# Refining a helical minibinder against a DUF86 protein

The site on this target, a DUF86 domain-containing protein from Nitrospirota, mixes hydrophobic side chains with aspartates, amides and exposed backbone. A binder has to cover the nonpolar parts while offering the polar groups a replacement for the water it displaces.

Target sequence: MTDQSSELLAYIHSQIEEINTIHAQAEKALNAVQGKDHVTKWKRKVVEGLAPYVSEAYLQHITKEWLETTYFVGDVFDELADEVDMCRRHLKKLLKDIQTTGIP

Starting binder, 79 residues: SEEELIREFDYDRDQLNAIILRINRFQENGASKEEIDKVIRDAEFLIRYIRKRFSGSLLKKLEKILKILEKMLERLKAQ

Folding the sequences together gives this model.
């Protein structure tokens, strides 16, 4: 494992921890509007932070999946949780891919 | 009819979400005492109506959102 791969893995782990914190804070505040605003800012930061490491194709894919999401009908806190879960699943898959097949 | 009950349920669930969003926007942007008092009254009326109107599986589906709204009202009243 290269030093660059180690840095990327550490970054991804830290960002998973951060989105978990954002979600917990929104639930504690009972504020889904604040939660969605914080998640949107986090998404832009993470896409930018991944840019030096991942291919342009992967970056375009994650940008589309994360930043082109529309609101769904339902409970606003459930929608926030689904969005957080989707982002977390993407990052967990990225961790696995880096350790098995390489940086996409 | 069952169709009418489901339409009522969907409408009332949407009204619960709308009240939650009103309160969240007040938390973000501020609100007058009159606006806060009105949203509390609207929410309490809707909660009572929903708990009288629906039972069984339909009410169970709303329990999480109702609990969230009730806690939000507790906090608003404590201010």
């Amino acid at each position: 494992m290269t030093d660059q791969s180690s840095e990327l893995l550490a970054y991804i782990h830290s960002q998973i921890e951060e989105i978990n914190t954002i979600h917990a804070q929104a639930e504690k505040a009972l504020n889904a509007v604040q939660g969605k605003d914080h998640v949107t800012k986090w998404k832009r930061k993470v896409v930018e932070g991944l840019a030096p490491y991942v291919s342009e194709a992967y970056l375009q894919h994650i940008t589309k999946e994360w930043l082109e999401t529309t609101y769904f009908v339902g409970d606003v806190f459930d929608e926030l949780a689904d969005e957080v879960d989707m982002c977390r699943r993407h990052l967990k898959k990225l961790l696995k891919d880096i350790q098995t097949t390489g940086i996409p | 009819s069952e169709e009418e009950l489901i339409r009522e349920f969907d409408y009332d669930r949407d009204q619960l979400n709308a009240i939650i969003l009103r309160i969240n926007r007040f938390q973000e942007n501020g609100a007058s005492k009159e606006e806060i008092d009105k949203v509390i009254r609207d929410a309490e009326f809707l909660i009572r109506y929903i708990r009288k109107r629906f039972s069984g599986s339909l009410l169970k589906k709303l329990e999480k959102i109702l609990k969230i709204l009730e806690k939000m009202l507790e906090r608003l009243k404590a201010q």

None of these binders was made or assayed; their structures and binding effects are all predictions.

Binder helices 1 and 3 lay across two stretches of the target, K28 to Q34 and G74 to D78. Each mutant was built on and compared with the reference, the best design up to that point. Residues below are the binder's unless marked as the target's.

Mutant 1. M72→L raised predicted affinity. Both side chains reached from helix 3 to target L30. Leucine is less flexible than methionine, so it may have made the same hydrophobic contact at a lower cost in ordering. The change was kept.

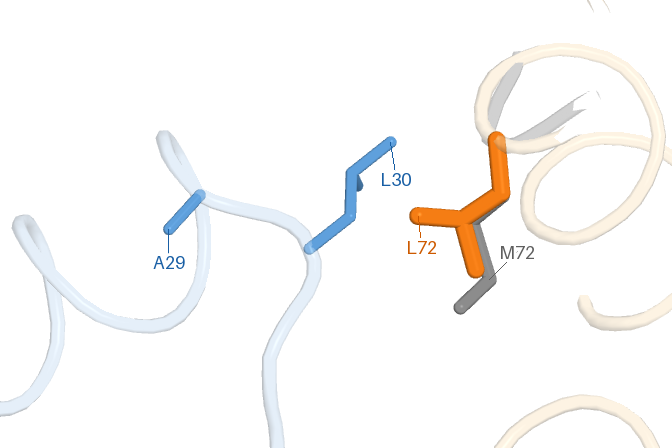
M72→L near target A29 and L30, with the old side chain gray, the new one orange and target residues blue. These views use one predicted model apiece and draw its polar contacts as dashes; only those that persist from model to model count as bonds in the text.

Mutant 2. N17→F, I65→A, K71→D and R75→L were predicted to weaken binding greatly, and were dropped. No reliable complex emerged. In the reference, N17 hydrogen-bonded to target D75 and V76, I65 touched target D75, and K71 and R75 lay against target L30, so both halves of the interface were disturbed at once.

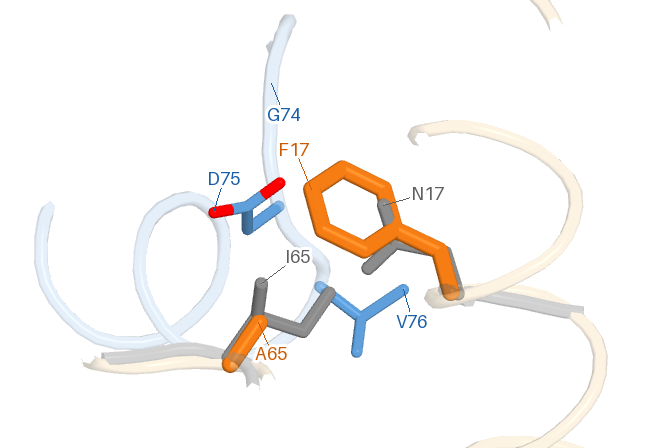
N17→F and I65→A, overlaid on the reference pose, near target G74, D75 and V76.

Mutant 3. With E63→S and I65→L, predicted affinity rose, and both were carried forward. On helix 3, leucine rested against target D75 as isoleucine had, while position 63 made no lasting contact either way. E28 gained a contact with target V33. Neither change can be credited alone.

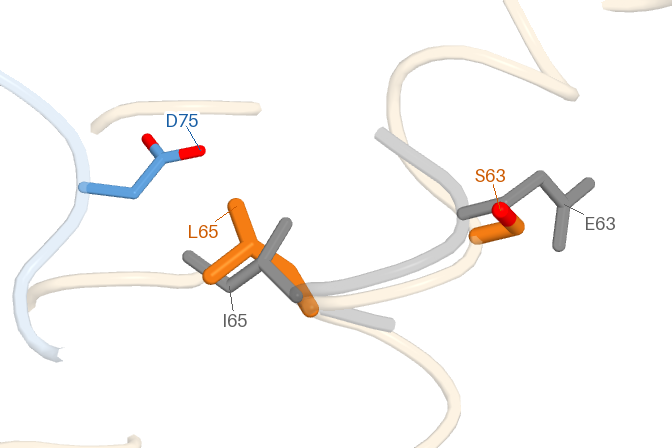
I65→L and E63→S, shown with target D75.

Mutant 4. L21→S, Q27→H, L65→N and R75→L made predicted affinity fall sharply and were discarded. The binder could not be placed with confidence. Polar residues replaced the leucines against target V76 and D75, and both side chains that had bonded to the backbone of target A29 were gone. Any of these losses could have mattered.

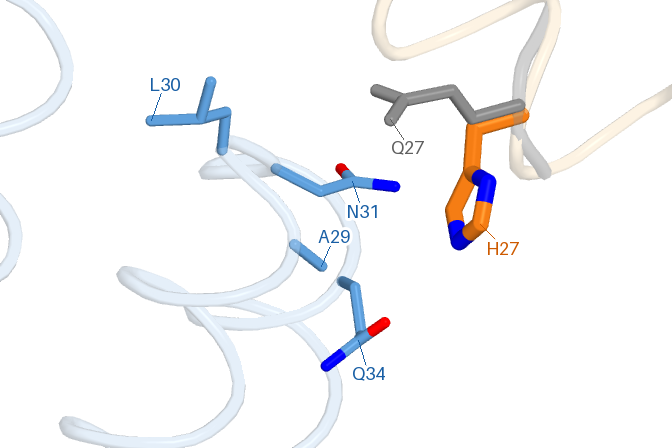
Q27→H, overlaid on the reference pose, near target A29, L30 and N31.

Mutant 5. L21→F, E28→D, I68→R and L72→K were predicted to weaken binding severely, so the reference stood. The binding mode was uncertain. I68 and L72 had covered target F77 and L30, and burying charges against those nonpolar groups would probably be costly.

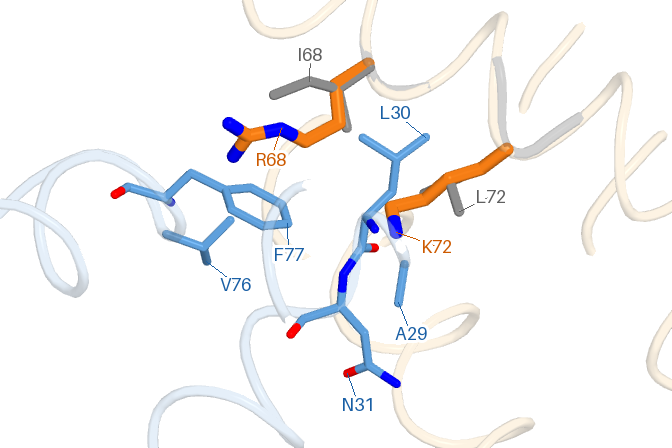
I68→R and L72→K, overlaid on the reference pose, near target L30 and F77.

Mutant 6. After R25→Y, S32→T, V39→S and I47→L, predicted affinity fell, and none was kept. Position 25 only grazed target V33 before and after, and the others, in a loop and helix 2, had no stable target contact. Q27 lost its hold on target A29 and N31, an indirect effect that the contacts do not explain.

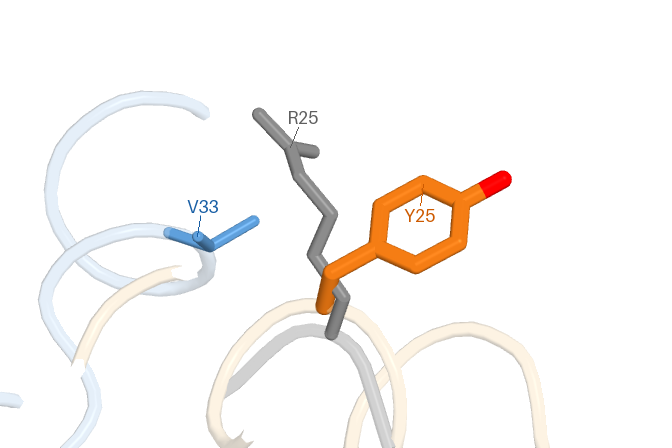
R25→Y beside target V33.

Mutant 7. L21→V lowered predicted affinity, leaving the reference unchanged. On helix 1, leucine had touched target V76, whereas the shorter valine touched target V33. E28 lost its own contact with target V33, and a new bond from N17 to the backbone of target G74 apparently did not compensate.

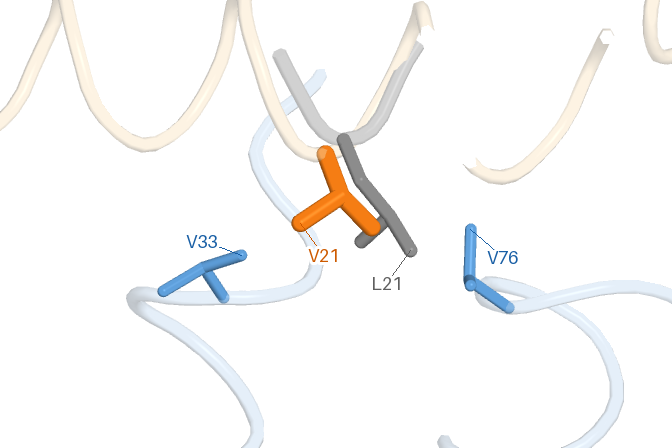
L21→V with target V33 and V76.

Mutant 8. D10→G, Y11→E, D14→A and E28→M, all on helix 1, were predicted to strengthen binding and entered the reference. Only position 28 consistently met the target. Methionine gave up glutamate's hydrogen bond to target N31 but stayed against target V33 and Q34, while Q27 and the N24 backbone gained bonds to target N31. An uncharged chain may suit the neighboring valine better, though the other changes could have contributed.

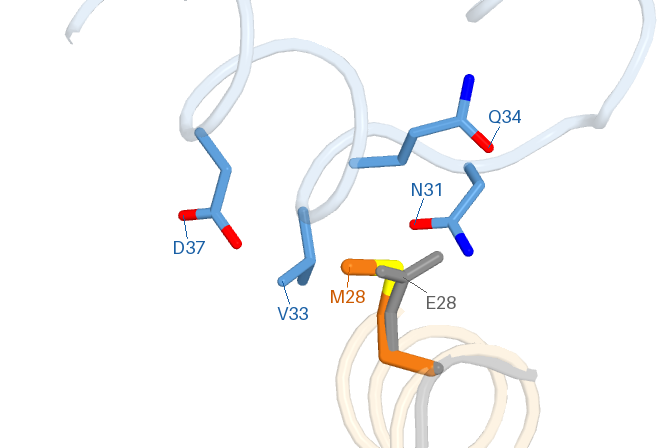
E28→M among target N31, V33, Q34 and D37.

Mutant 9. With Q27→D and L72→K, predicted affinity fell steeply, and the pair was rejected. No dependable pose was found. Aspartate cannot donate a hydrogen bond to the backbone of target A29 as glutamine could, and lysine brought a charge where leucine had covered target L30.

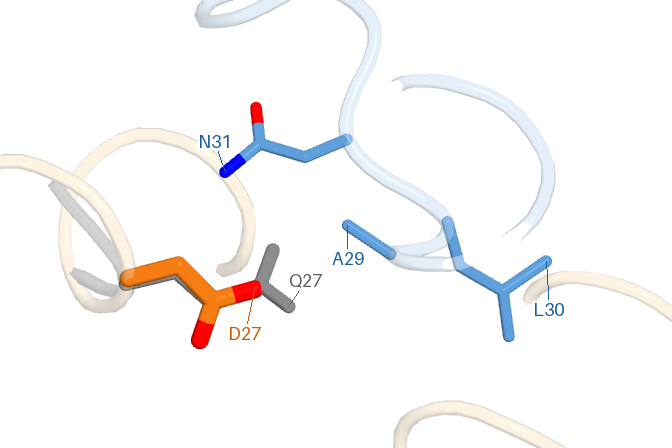
Q27→D, overlaid on the reference pose, near target A29, L30 and N31.

Mutant 10. R13→Y was predicted to weaken binding greatly and was not kept. Arginine had formed a salt bridge from helix 1 to target D75. Tyrosine lay against target G74 and D75 and bonded to the latter's backbone, but N17 lost its bond to that aspartate. The new contacts seem to have been a poor trade for satisfying the carboxylate.

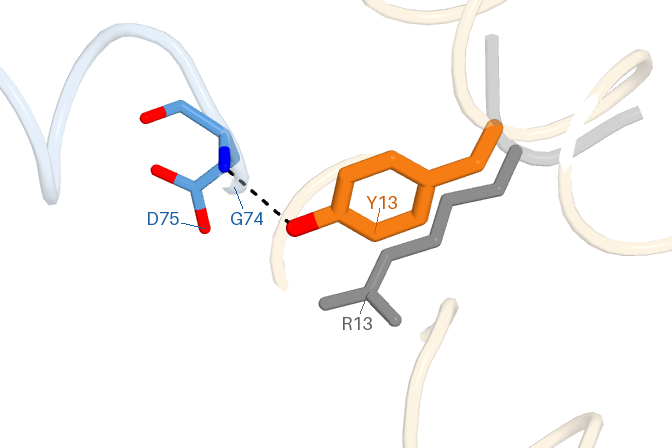
R13→Y beside target G74 and D75.

Mutant 11. R13→K, K33→R, L65→K and R75→M caused a large fall in predicted affinity and were dropped. K13 kept the charge but lost the salt bridge to target D75, although K65 formed one. M75 only brushed target A29, lacking arginine's bonds to the backbone of target K28 and A29. N17, N24 and Q27 also lost hydrogen bonds, so the new ion pair came with widespread losses.

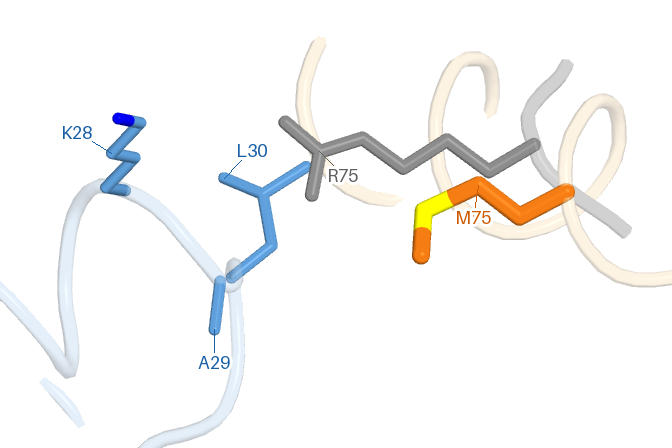
R75→M near target K28, A29 and L30.

Mutant 12. R13→L and L72→F were predicted to weaken binding sharply, and neither was retained. The complex could not be modelled reliably. Leucine cannot pair with the charge of target D75, and phenylalanine may have been too bulky beside target L30.

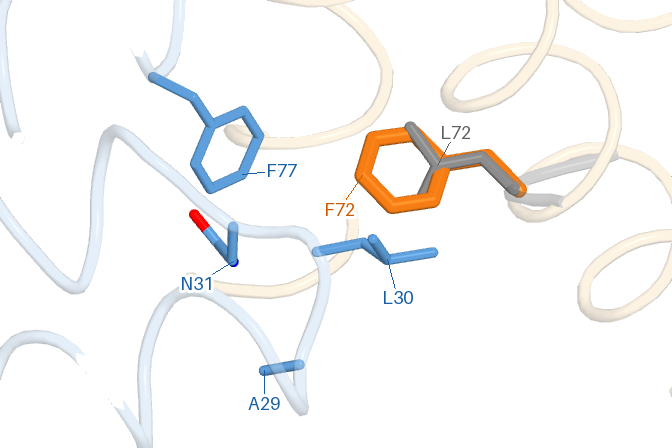
L72→F, overlaid on the reference pose, near target L30 and F77.

Mutant 13. With R13→D, N17→F, Q27→K and R75→N, predicted affinity fell far below that of the reference, which stayed. No convincing pose remained. All the original residues had made polar bonds to the target, and D13 would probably repel target D75.

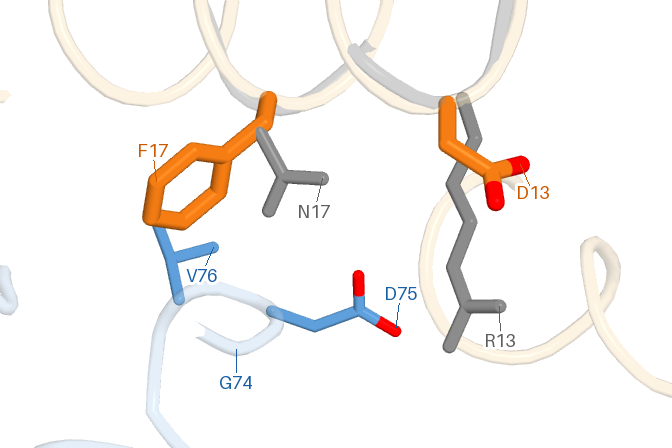
N17→F and R13→D, overlaid on the reference pose, near target G74, D75 and V76.

Mutant 14. K71→F and L72→Y lowered predicted affinity greatly and were set aside. Both original side chains had rested on target L30. Adjacent aromatic rings may have overcrowded that spot, but the mutant's placement was too uncertain to confirm this.

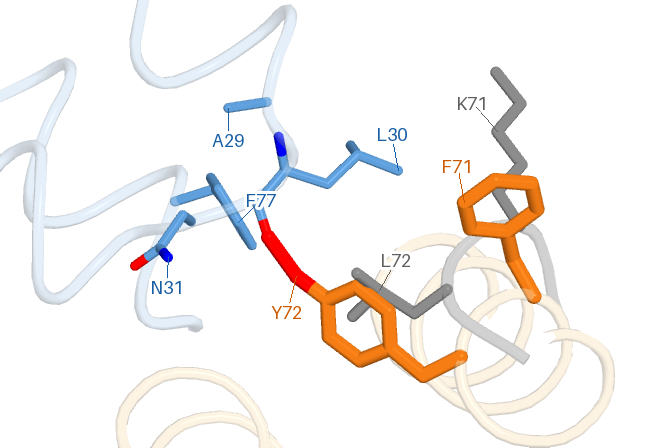
L72→Y and K71→F near target A29, L30, N31 and F77.

Mutant 15. L21→V was predicted to strengthen binding and was adopted. As in mutant 7, the contact moved from target V76 to target V33, but now N24 gained a bond to the backbone of target V33, and position 28 lost nothing. The two backgrounds differed only by the changes of mutant 8, among which M28 is a plausible cause of the reversal.

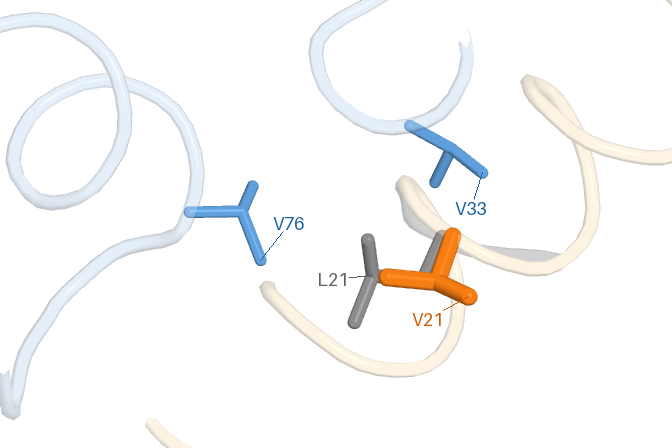
L21→V with target V33 and V76.

Mutant 16. With K64→R, predicted affinity fell, so lysine stayed. Either residue formed a salt bridge from helix 3 to target D78. V21 gained a contact with target V76, but N17 lost its bond to target D75, suggesting that the larger charged group shifted the interface.

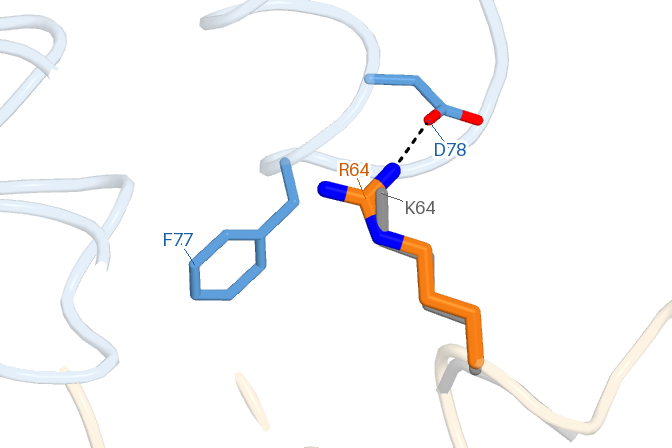
K64→R beside target F77 and D78.

Mutant 17. N24→Y, M28→F, L65→M and R75→L were predicted to weaken binding severely and were discarded. The binder found no well-defined position. The small amide of N24 had bonded to the backbone of target L30, A32 and V33, a network that tyrosine is unlikely to reproduce. Losing R75 may have added to the damage.

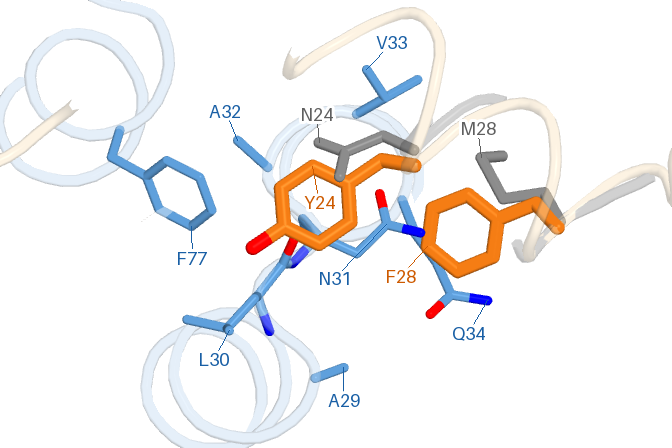
N24→Y and M28→F, overlaid on the reference pose, near target L30, N31, A32, V33 and Q34.

Mutant 18. R13→Q, R25→K, M28→F and L72→M brought a steep fall in predicted affinity, and the reference stood. Q13 touched target G74 instead of pairing with target D75, and K25 only skimmed target V33. F28 lost methionine's contact with target N31, while M72 still met target L30. N17 and Q27 also lost hydrogen bonds, so the cause may have been shared.

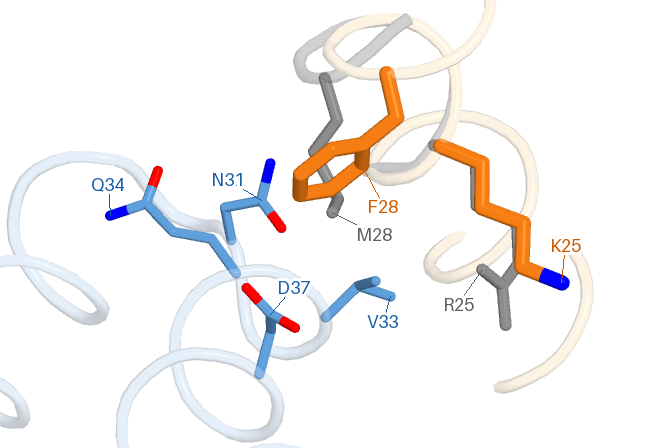
M28→F and R25→K near target N31, V33 and Q34.

Mutant 19. N17→H was predicted to weaken binding and was not adopted. Histidine kept the bond to the backbone of target V76 but lost the one to target D75, and M28 lost contact with target N31. A new salt bridge from K64 to target D75 apparently did not make up the difference.

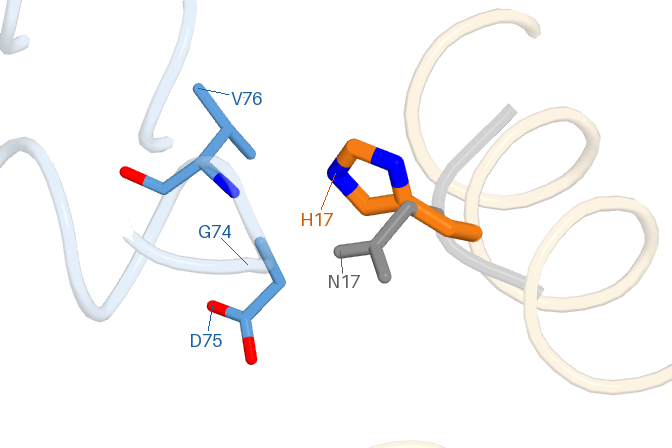
N17→H beside target G74, D75 and V76.

The best design was mutant 15, with a predicted affinity far above that of the start and a confidently modelled interface. It carried D10→G, Y11→E, D14→A, L21→V, E28→M, E63→S, I65→L and M72→L.

Final binder: SEEELIREFGEDRAQLNAIIVRINRFQMNGASKEEIDKVIRDAEFLIRYIRKRFSGSLLKKLSKLLKILEKLLERLKAQ

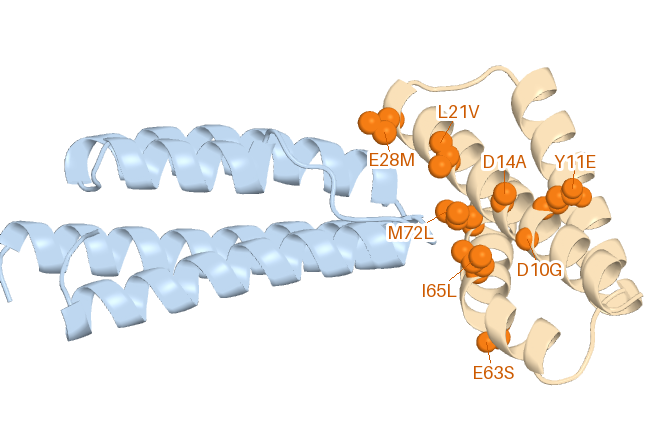
The final complex, with the target pale blue, the binder pale orange and side chains that differ from the start as orange spheres.

For this target, the predictions favor polar anchors on both halves of the site. On the acidic half, these are arginine at 13 and asparagine at 17 for target D75, and lysine at 64 for target D78, each supported by a single-change comparison. On the other half, N24, Q27 and R75 supply hydrogen bonds to the target backbone, though they were only ever changed in combination.

Around these anchors, the predictions favor moderately sized nonpolar side chains: L72 on target L30, I68 on target F77, L65 beside target D75, and M28 with V21 on target V33. Valine at 21 was favored only after the changes of mutant 8. The predictions argue against losing the bonds from R13 and N17 to target D75 and, less directly, against charges at 68 or 72, aromatic rings crowding target L30, and replacing the residues that bond to the target backbone.